# Fitting an antibody to a DUF600 family protein

How does an antibody cover a greasy patch while satisfying the charges beside it? Our target, a DUF600 family protein from Paenibacillus anaericanus, poses that problem: a loop offers methionine and leucine, while nearby strands and a helix present arginine and glutamate. Burying hydrocarbon is generally favorable, but polar groups that lose their water need new partners.

Target sequence: MNKLFNSKELIQENLNKIINNYNSEIAGNVEAKITSFSWNGMLNDFLLEFTIGNTKLTFRVNSELCKEKGYNFNDMNVIDQFEKEIHYLKRAYYRGIYSKDYLPFVTW

Starting antibody Fv: VH: EVKLVESGEGLVKPGGSLKLSCAASGFTINKYSMSWVRQTPEKRLDWVAYIRGGDGNAYYADTVKGRFTISRDNARNTLYLQMSSLKSEDTAMYYCTRHRVLRQSTIMDVWGTGTTVTVSS VL: DIVMTQSQKFMSTSVGDRVSVTCKASQNVHHFVAWYQQKSGQSPKVVIYSASYRYSGVPDRFTGSGSGTDFTLTISNVQSEDLAEYFCHQDASSPLTFGGGTKLEIK

Modelled complex:
Amino acid sequence: MNKLFNSKELIQENLNKIINNYNSEIAGNVEAKITSFSWNGMLNDFLLEFTIGNTKLTFRVNSELCKEKGYNFNDMNVIDQFEKEIHYLKRAYYRGIYSKDYLPFVTW
Amino acid sequence: EVKLVESGEGLVKPGGSLKLSCAASGFTINKYSMSWVRQTPEKRLDWVAYIRGGDGNAYYADTVKGRFTISRDNARNTLYLQMSSLKSEDTAMYYCTRHRVLRQSTIMDVWGTGTTVTVSS
Amino acid sequence: DIVMTQSQKFMSTSVGDRVSVTCKASQNVHHFVAWYQQKSGQSPKVVIYSASYRYSGVPDRFTGSGSGTDFTLTISNVQSEDLAEYFCHQDASSPLTFGGGTKLEIK
Repeated sequence: MNKLFNSKELIQENLNKIINNYNSEIAGNVEAKITSFSWNGMLNDFLLEFTIGNTKLTFRVNSELCKEKGYNFNDMNVIDQFEKEIHYLKRAYYRGIYSKDYLPFVTW
Repeated sequence: EVKLVESGEGLVKPGGSLKLSCAASGFTINKYSMSWVRQTPEKRLDWVAYIRGGDGNAYYADTVKGRFTISRDNARNTLYLQMSSLKSEDTAMYYCTRHRVLRQSTIMDVWGTGTTVTVSS
Repeated sequence: DIVMTQSQKFMSTSVGDRVSVTCKASQNVHHFVAWYQQKSGQSPKVVIYSASYRYSGVPDRFTGSGSGTDFTLTISNVQSEDLAEYFCHQDASSPLTFGGGTKLEIK
């Protein structure tokens, strides 16, 4: 069993590190904030709401989709994937073009 | 070709029991999460029970917890709902459903034809 | 539990009209709302998911909109075959919950 899904505090710590890194390195950029996250035992998914400036975005990963893509559903893989997708959003801001291929779990 | 057909309809007295079946074809049931959803005479849709694809963990609406059991037989590709301690409020058309995740939403993309349960004195 | 409220139980319209069915969630469901269509004597079928995406085979005249707590299913150029009951549904949280339904009648 993965300890991070059993500890909201550890999930929050990892998310805070990711958001702080995002915010600290963007010259002239808009701020990112995490507004909420939750894990649902029945649906077996992780749902995170965040903002970049005034844009609301969601990051949602469930165990069924992870199995389809060949990932293990656990909090470390989910947190690592969020980091990858928010990093892509940061880079895409300067290009002005977004590809859904690099955002498998972020929607808005 | 994907299809769900429920059976086991019945008229039972309060306190009675009934077992519903849902035969699946065109897909393997244990690879998908499945639900029972009921429609009351007033046409209200109530989610009743859920069984997760893969591990088979079961979850229930509070109104049926302790009285109903969802299960599956993977060899027969069949979903079940064992109902006990039936109440008049359980009177409904019962549908089995298959869940699918699309655009991060968990939807019910396949519904059975429905089977009627009537609980009356 | 998240309560999904459809304040209009019945709506009457004519072929060719534009009609909107509304749904309100008791708390934030983001964009995780689906719309189900049920014709008389049939089981429900999903027509819209994730607030605004049409399920496969659904005509372009069906559109969904909204996020957060307020959601709308719009049917443009209503056809006689659109006579049905429409239910909103949320999958943001368990238990999964449906709206009370809106029955569309066509004159």

Binder residues carry HC or LC for the heavy or light chain, and all others belong to the target. Numbering is sequential along each chain. Every structure and outcome here is a model's prediction, with nothing measured at the bench.

At the start, HC Trp47, HC Tyr50, HC Tyr59 and LC Leu96 gather around the target's Met42, while the third binding loop of each chain, CDR-H3 and CDR-L3, reaches Arg60. Each round applies script-chosen edits to the best design so far, called the reference.

## Round 1

Once HC Y50F and HC R52S are made, the predicted interaction is severely undermined. Both sit in CDR-H2, where HC Tyr50 rests on Met42, and HC Arg52 touches Asn44 and hydrogen-bonds to the backbone of Gly41 and Met42. Serine is probably too short to keep those bonds, though the lost tyrosine hydroxyl could also matter. The variant has no reliable pose, and the reference stays.

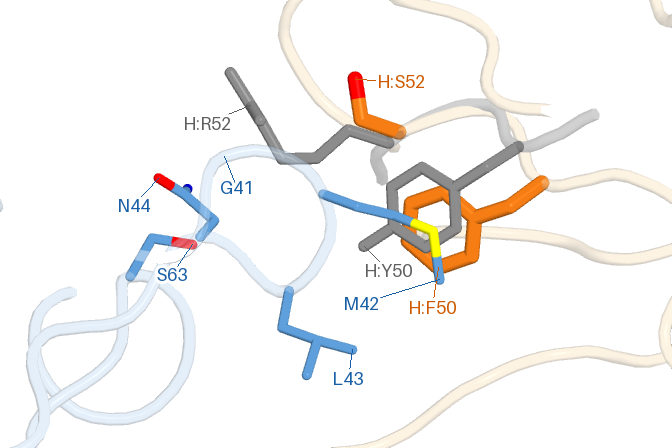
HC R52S and HC Y50F near Gly41, Met42 and Asn44, with old side chains gray, new ones orange and target residues blue. Throughout, dashed lines are the polar contacts of just the one model drawn; only those that persist from model to model count as bonds in the text.

## Round 2

HC V101I, HC Q104E and LC A92V raise a flag for a large predicted affinity loss. In the reference, HC Val101 meets Asn62, HC Gln104 lies against Arg60 and Phe105, and LC Ala92 grazes Leu47 and Arg60. The glutamine also hydrogen-bonds to the Pro104 backbone, a bond that charged glutamate could not donate. That is only one possible cause, as the new contacts are uncertain. We keep none of these edits.

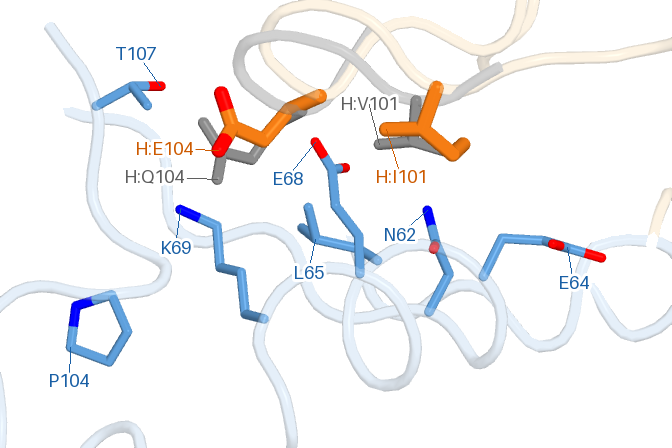
HC Q104E and HC V101I with the target's Asn62, Glu64, Leu65 and Pro104.

## Round 3

If HC Y32I, HC Y50F and LC S94M are applied, binding is expected to fall sharply. HC Tyr32 only brushes Glu64, but HC Tyr50 and LC Ser94 both contact Met42, and the serine hydrogen-bonds to Asn40. Methionine may crowd that corner, although the model cannot place the variant well enough to tell. The reference is unchanged.

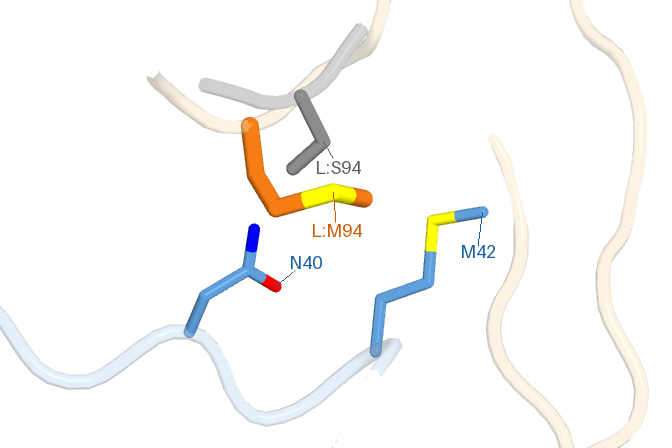
LC S94M beside the target's Asn40 and Met42.

## Round 4

With HC Y50F, HC T106V and LC H30A, modelled affinity appears far lower than the reference's. The heavy-chain edits remove hydroxyls from residues touching Met42 and Leu43, respectively. In CDR-L1, alanine removes the ring with which LC His30 leans on Leu47 and hydrogen-bonds to Glu49. No dependable pose emerges, and the edits are dropped. HC Y50F keeps appearing in losses, but never alone.

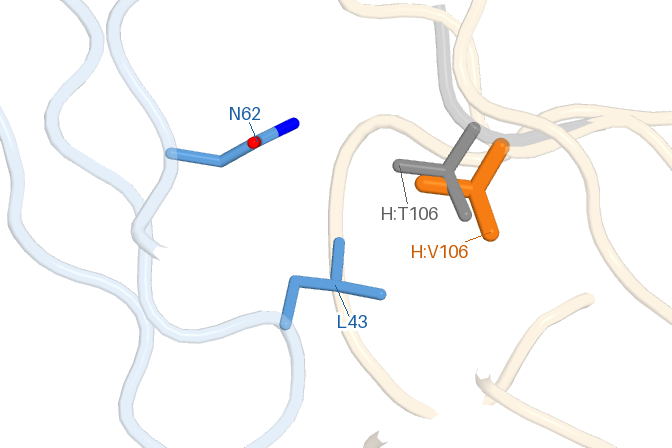
HC T106V, overlaid on the reference pose, near the target's Leu43 and Asn62.

## Round 5

Once LC A92Y and LC L96F are in place, the computed interaction is much weaker. Both enlarge CDR-L3 side chains: LC Ala92 sits at the fringe of Leu47 and Arg60, while LC Leu96 already fits against Met42 and Leu43. The rings may need more room than is available, though there is no trustworthy structure to confirm a clash. Neither is kept.

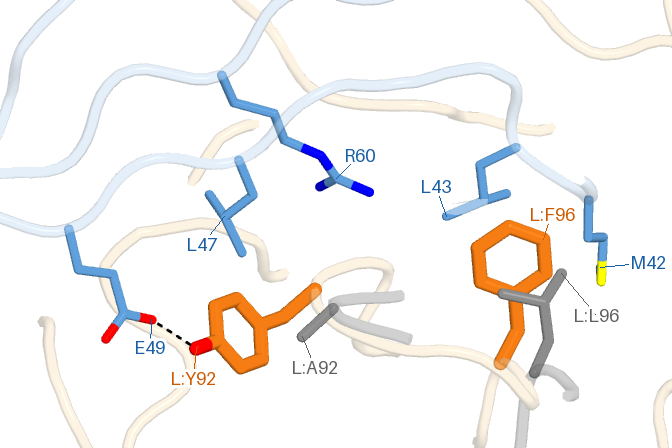
LC L96F and LC A92Y among the target's Met42, Leu43, Leu47 and Arg60.

## Round 6

The flag on LC D91S with LC S93A is a steep drop in predicted affinity. LC Asp91 holds Arg60 through a salt bridge and a backbone hydrogen bond, while LC Ser93 hardly reaches Asn40. The pair removes a charge and a hydroxyl together, and with the variant's position unresolved, we cannot assign the loss to either. The reference stands.

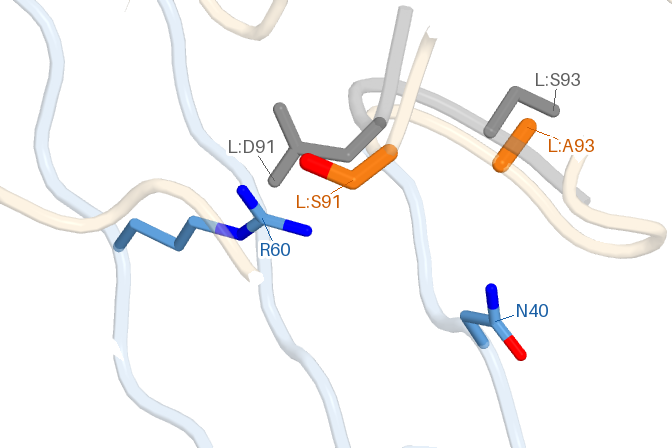
LC D91S and LC S93A with the target's Asn40 and Arg60.

## Round 7

If we apply HC Y50M, HC R103Q and LC F32Y, predicted binding goes far down. Neutralizing HC Arg103 should ease its repulsion with the target's Lys100. However, the other edits take an aromatic ring away from Met42 and add a hydroxyl where LC Phe32 covers Leu47, Thr58 and Arg60. Either might outweigh that relief, but the new geometry is unclear. The set is discarded.

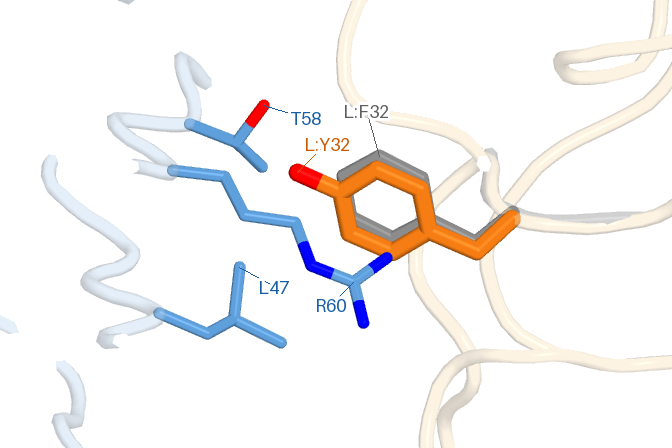
LC F32Y, superimposed on the reference pose, with the target's Leu47, Thr58 and Arg60.

## Round 8

The variant carrying HC R52H and HC Q104M seems, in the model, to have much lower affinity. Histidine lacks arginine's reach toward the Gly41 and Met42 backbone, and methionine has no amide to offer Pro104. Lost hydrogen bonds are a plausible explanation, though no settled pose supports it. We stay with the reference.

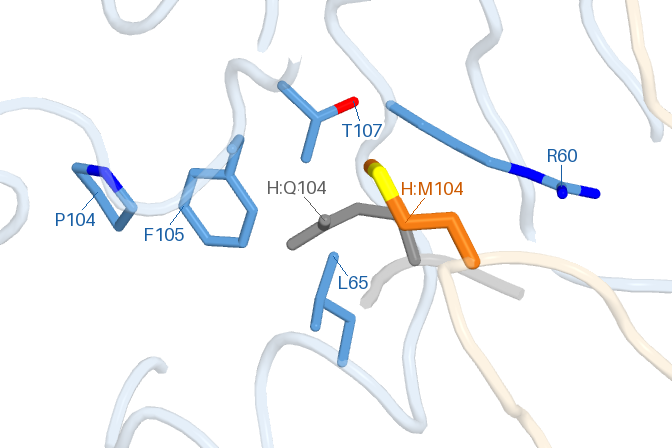
HC Q104M near the target's Arg60, Pro104, Phe105 and Thr107.

## Round 9

Once HC R52H and LC L96F are combined, the modelled interaction is badly undermined. Both original residues engage Met42, the arginine by hydrogen bonding and the leucine by hydrophobic contact. Changing them together may spoil the fit around that loop, although the replacements cannot be reliably located. Neither edit goes forward.

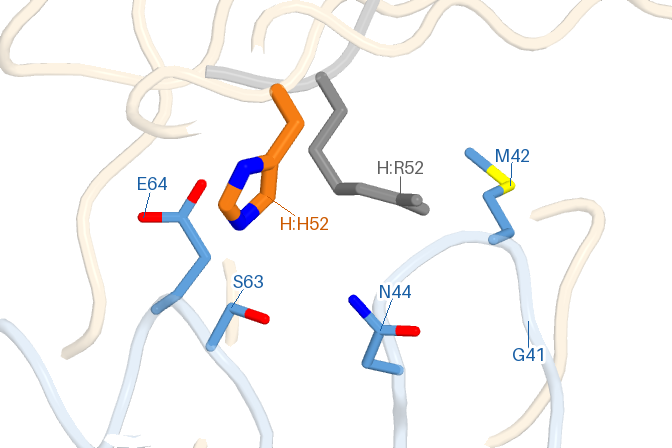
HC R52H beside the target's Gly41, Met42 and Asn44.

## Round 10

HC T106I, LC V33L and LC A92L are flagged for a large computed affinity loss. HC Thr106 rests on Leu43, LC Val33 has no consistent target contact, and LC Ala92 skims Leu47 and Arg60. Each edit adds hydrocarbon, but these contacts do not explain the result, and the variant's placement is uncertain. The reference holds.

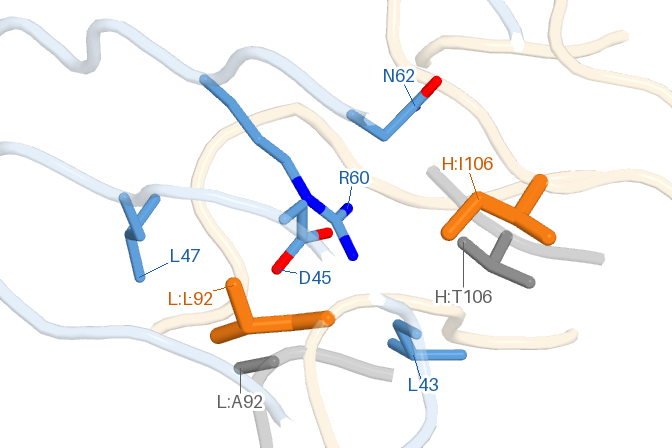
HC T106I and LC A92L with the target's Leu43, Leu47 and Arg60.

## Round 11

If LC N28L and LC S94G are introduced, binding is predicted to drop steeply. Leucine puts a nonpolar group where LC Asn28 lightly meets the charged Glu49. Glycine removes the side chain of LC Ser94, which contacts Asn40 and Met42. Without a credible pose, these effects cannot be separated, and the pair is set aside.

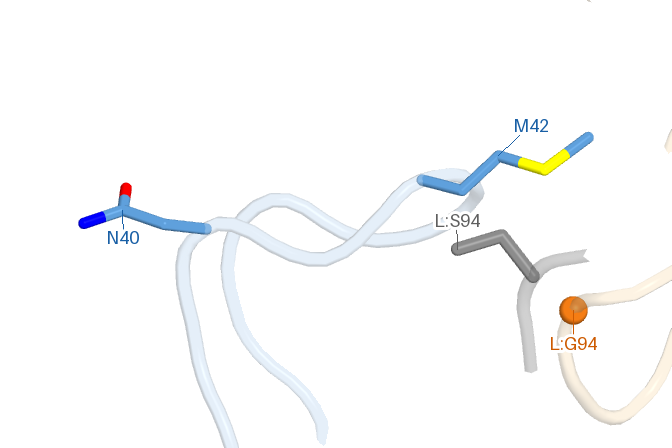
LC S94G next to the target's Asn40 and Met42.

## Round 12

With LC F32N and LC S93Q, predicted affinity looks far lower than the reference's. LC Phe32 spreads across Leu47, Thr58 and Arg60, whereas LC Ser93 has only a glancing contact with Asn40. A small, polar asparagine probably cannot replace that broad ring, although the glutamine may contribute too. The model finds no convincing arrangement, and both edits are dropped.

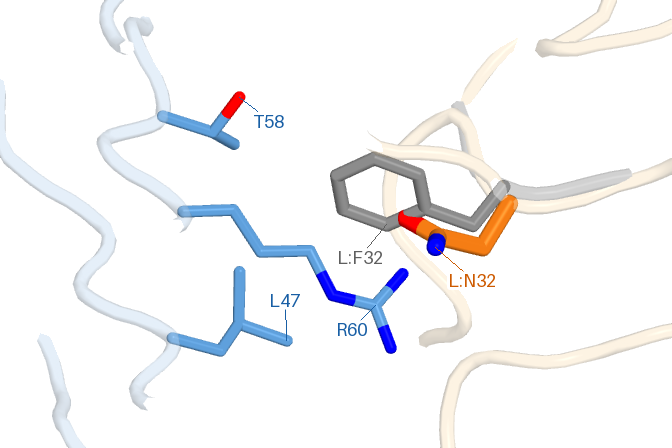
LC F32N, placed on the reference pose, against the target's Leu47, Thr58 and Arg60.

## Round 13

Once HC Y50N, HC Y59N and LC H31N are made, the predicted interaction weakens greatly. Both tyrosines flank Met42, and HC Tyr59 also hydrogen-bonds to the Gly41 backbone. LC His31 scarcely touches Thr58 and Thr107. Dismantling the aromatic wall around Met42 is the likeliest cause, though the new contacts are unknown. The starting design remains the reference.

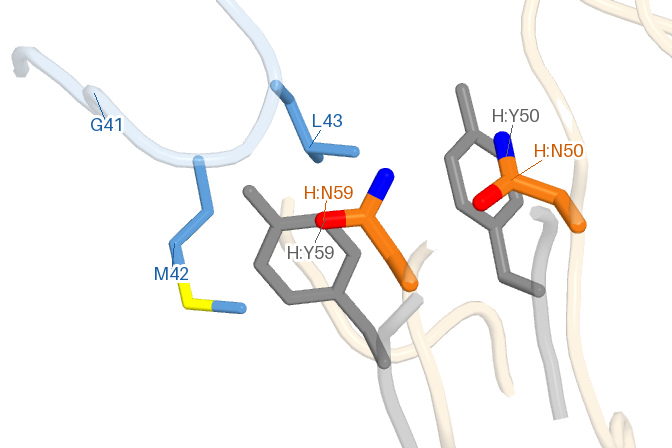
HC Y59N and HC Y50N by the target's Gly41, Met42 and Leu43.

## Round 14

The flag on HC Y32K with LC H31Q is a predicted affinity gain. In CDR-H1, HC Tyr32 only brushes Glu64, but lysine forms a salt bridge with it. In CDR-L1, glutamine turns a faint contact with Thr58 into a hydrogen bond.

Both replacements are flexible and end in a polar group suited to a nearby partner, which plausibly explains the gain, though we cannot divide the credit. This variant becomes the reference.

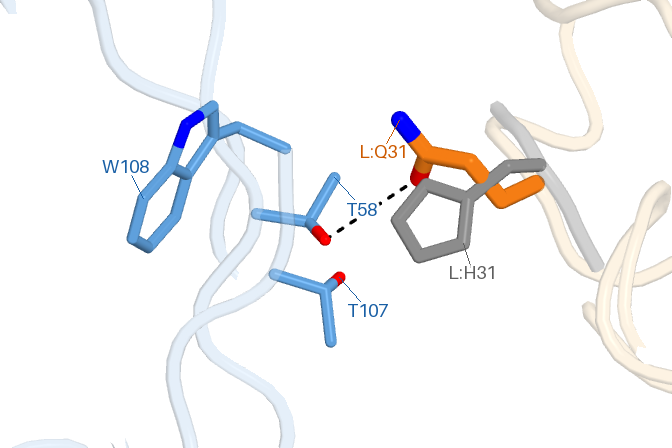
LC H31Q with the target's Thr58, Thr107 and Trp108.

## Round 15

If HC T106I, LC D91S and LC S94G are applied to the new reference, predicted binding goes up. HC Ile106 keeps threonine's contact with Leu43 and offers it a wholly nonpolar side chain. LC Ser91 gives up the salt bridge to Arg60 but retains the backbone hydrogen bond. LC Gly94 loses contact with Met42 and now bonds to Asn40 through its backbone.

The neighbors adjust too. LC Ser93 gains a hydrogen bond to Asn40, while HC Gln104 trades its Pro104 bond and Phe105 packing for a bond to Thr58 and contact with Thr107. Each of these edits appears in an earlier losing variant, so their effects probably depend on the surrounding sequence. All three join the reference.

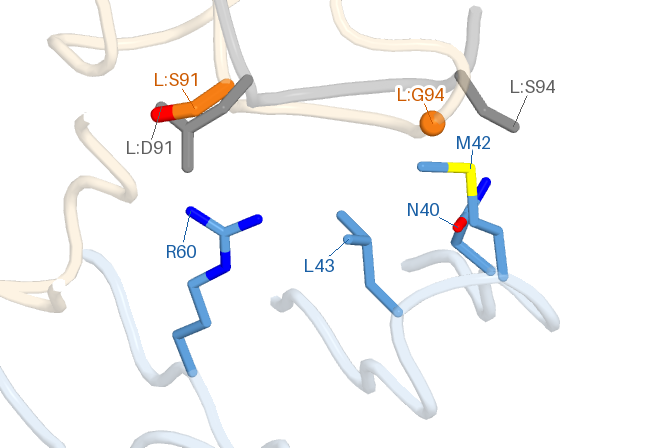
LC S94G and LC D91S among the target's Asn40, Met42, Leu43 and Arg60.

## Round 16

With HC V101Y and HC Q104S, computed affinity appears higher than the reference's. By now, HC Val101 lies against Glu64 and Leu65. Tyrosine keeps those contacts and also reaches Asn62, touching it and forming a hydrogen bond.

HC Ser104 preserves the packing and backbone hydrogen bond with Arg60, but gives up glutamine's links to Thr58, Phe105 and Thr107. The tyrosine may more than repay that cost, or the smaller serine may help CDR-H3 settle. Both edits are kept.

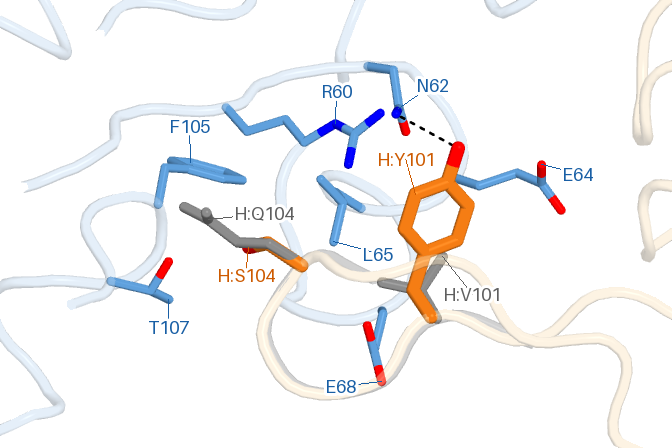
HC Q104S and HC V101Y with the target's Arg60, Asn62, Glu64 and Leu65.

## The final design

The round 16 variant is the best overall, with a confidently modelled interface and far better predicted binding than the start. It carries HC Y32K, V101Y, Q104S and T106I, together with LC H31Q, D91S and S94G.

Final sequence: VH: EVKLVESGEGLVKPGGSLKLSCAASGFTINKKSMSWVRQTPEKRLDWVAYIRGGDGNAYYADTVKGRFTISRDNARNTLYLQMSSLKSEDTAMYYCTRHRYLRSSIIMDVWGTGTTVTVSS VL: DIVMTQSQKFMSTSVGDRVSVTCKASQNVHQFVAWYQQKSGQSPKVVIYSASYRYSGVPDRFTGSGSGTDFTLTISNVQSEDLAEYFCHQSASGPLTFGGGTKLEIK

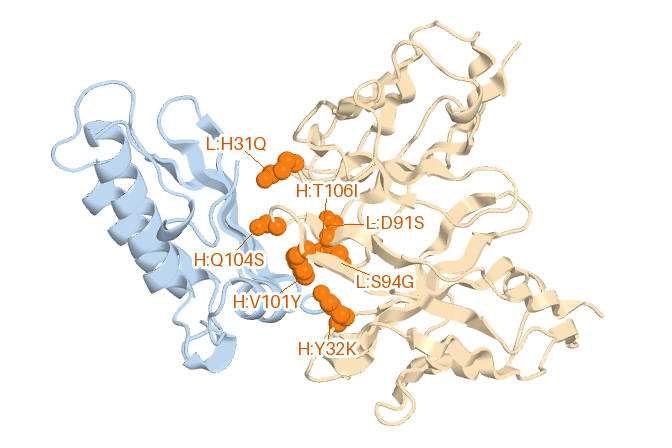
The whole final complex, with the target pale blue, the binder pale orange and side chains that differ from the start as orange spheres.

## What this target wants

The predictions favor a hydrophobic cradle for Met42 and Leu43, built from aromatic HC Trp47, HC Tyr50 and HC Tyr59 and aliphatic HC Ile106 and LC Leu96. A long hydrogen-bond donor, HC Arg52, secures that loop's backbone. Over the strands, the rings of LC His30 and LC Phe32 cover Leu47 and Thr58.

Around Arg60 and Asn40, the favored residues are small. HC Ser104, LC Ser91 and LC Ala92 bond to Arg60 through their backbones, with no salt bridge required, while LC Ser93 and LC Gly94 engage Asn40.

Elsewhere, the predictions favor polar groups with enough reach: LC Gln31 for Thr58 and Thr107, LC Asn28 and LC His30 for Glu49, and HC Tyr101 for Asn62. The HC Lys32 salt bridge is absent from the final model, where HC Ser33 hydrogen-bonds to Glu64, so that particular charge pair may be dispensable.

The predictions argue against shortening HC Arg52, stripping rings from around Met42 and Leu47, or adding bulk in CDR-L3. Since every edit is tested in company, those warnings apply most firmly to the combinations tried.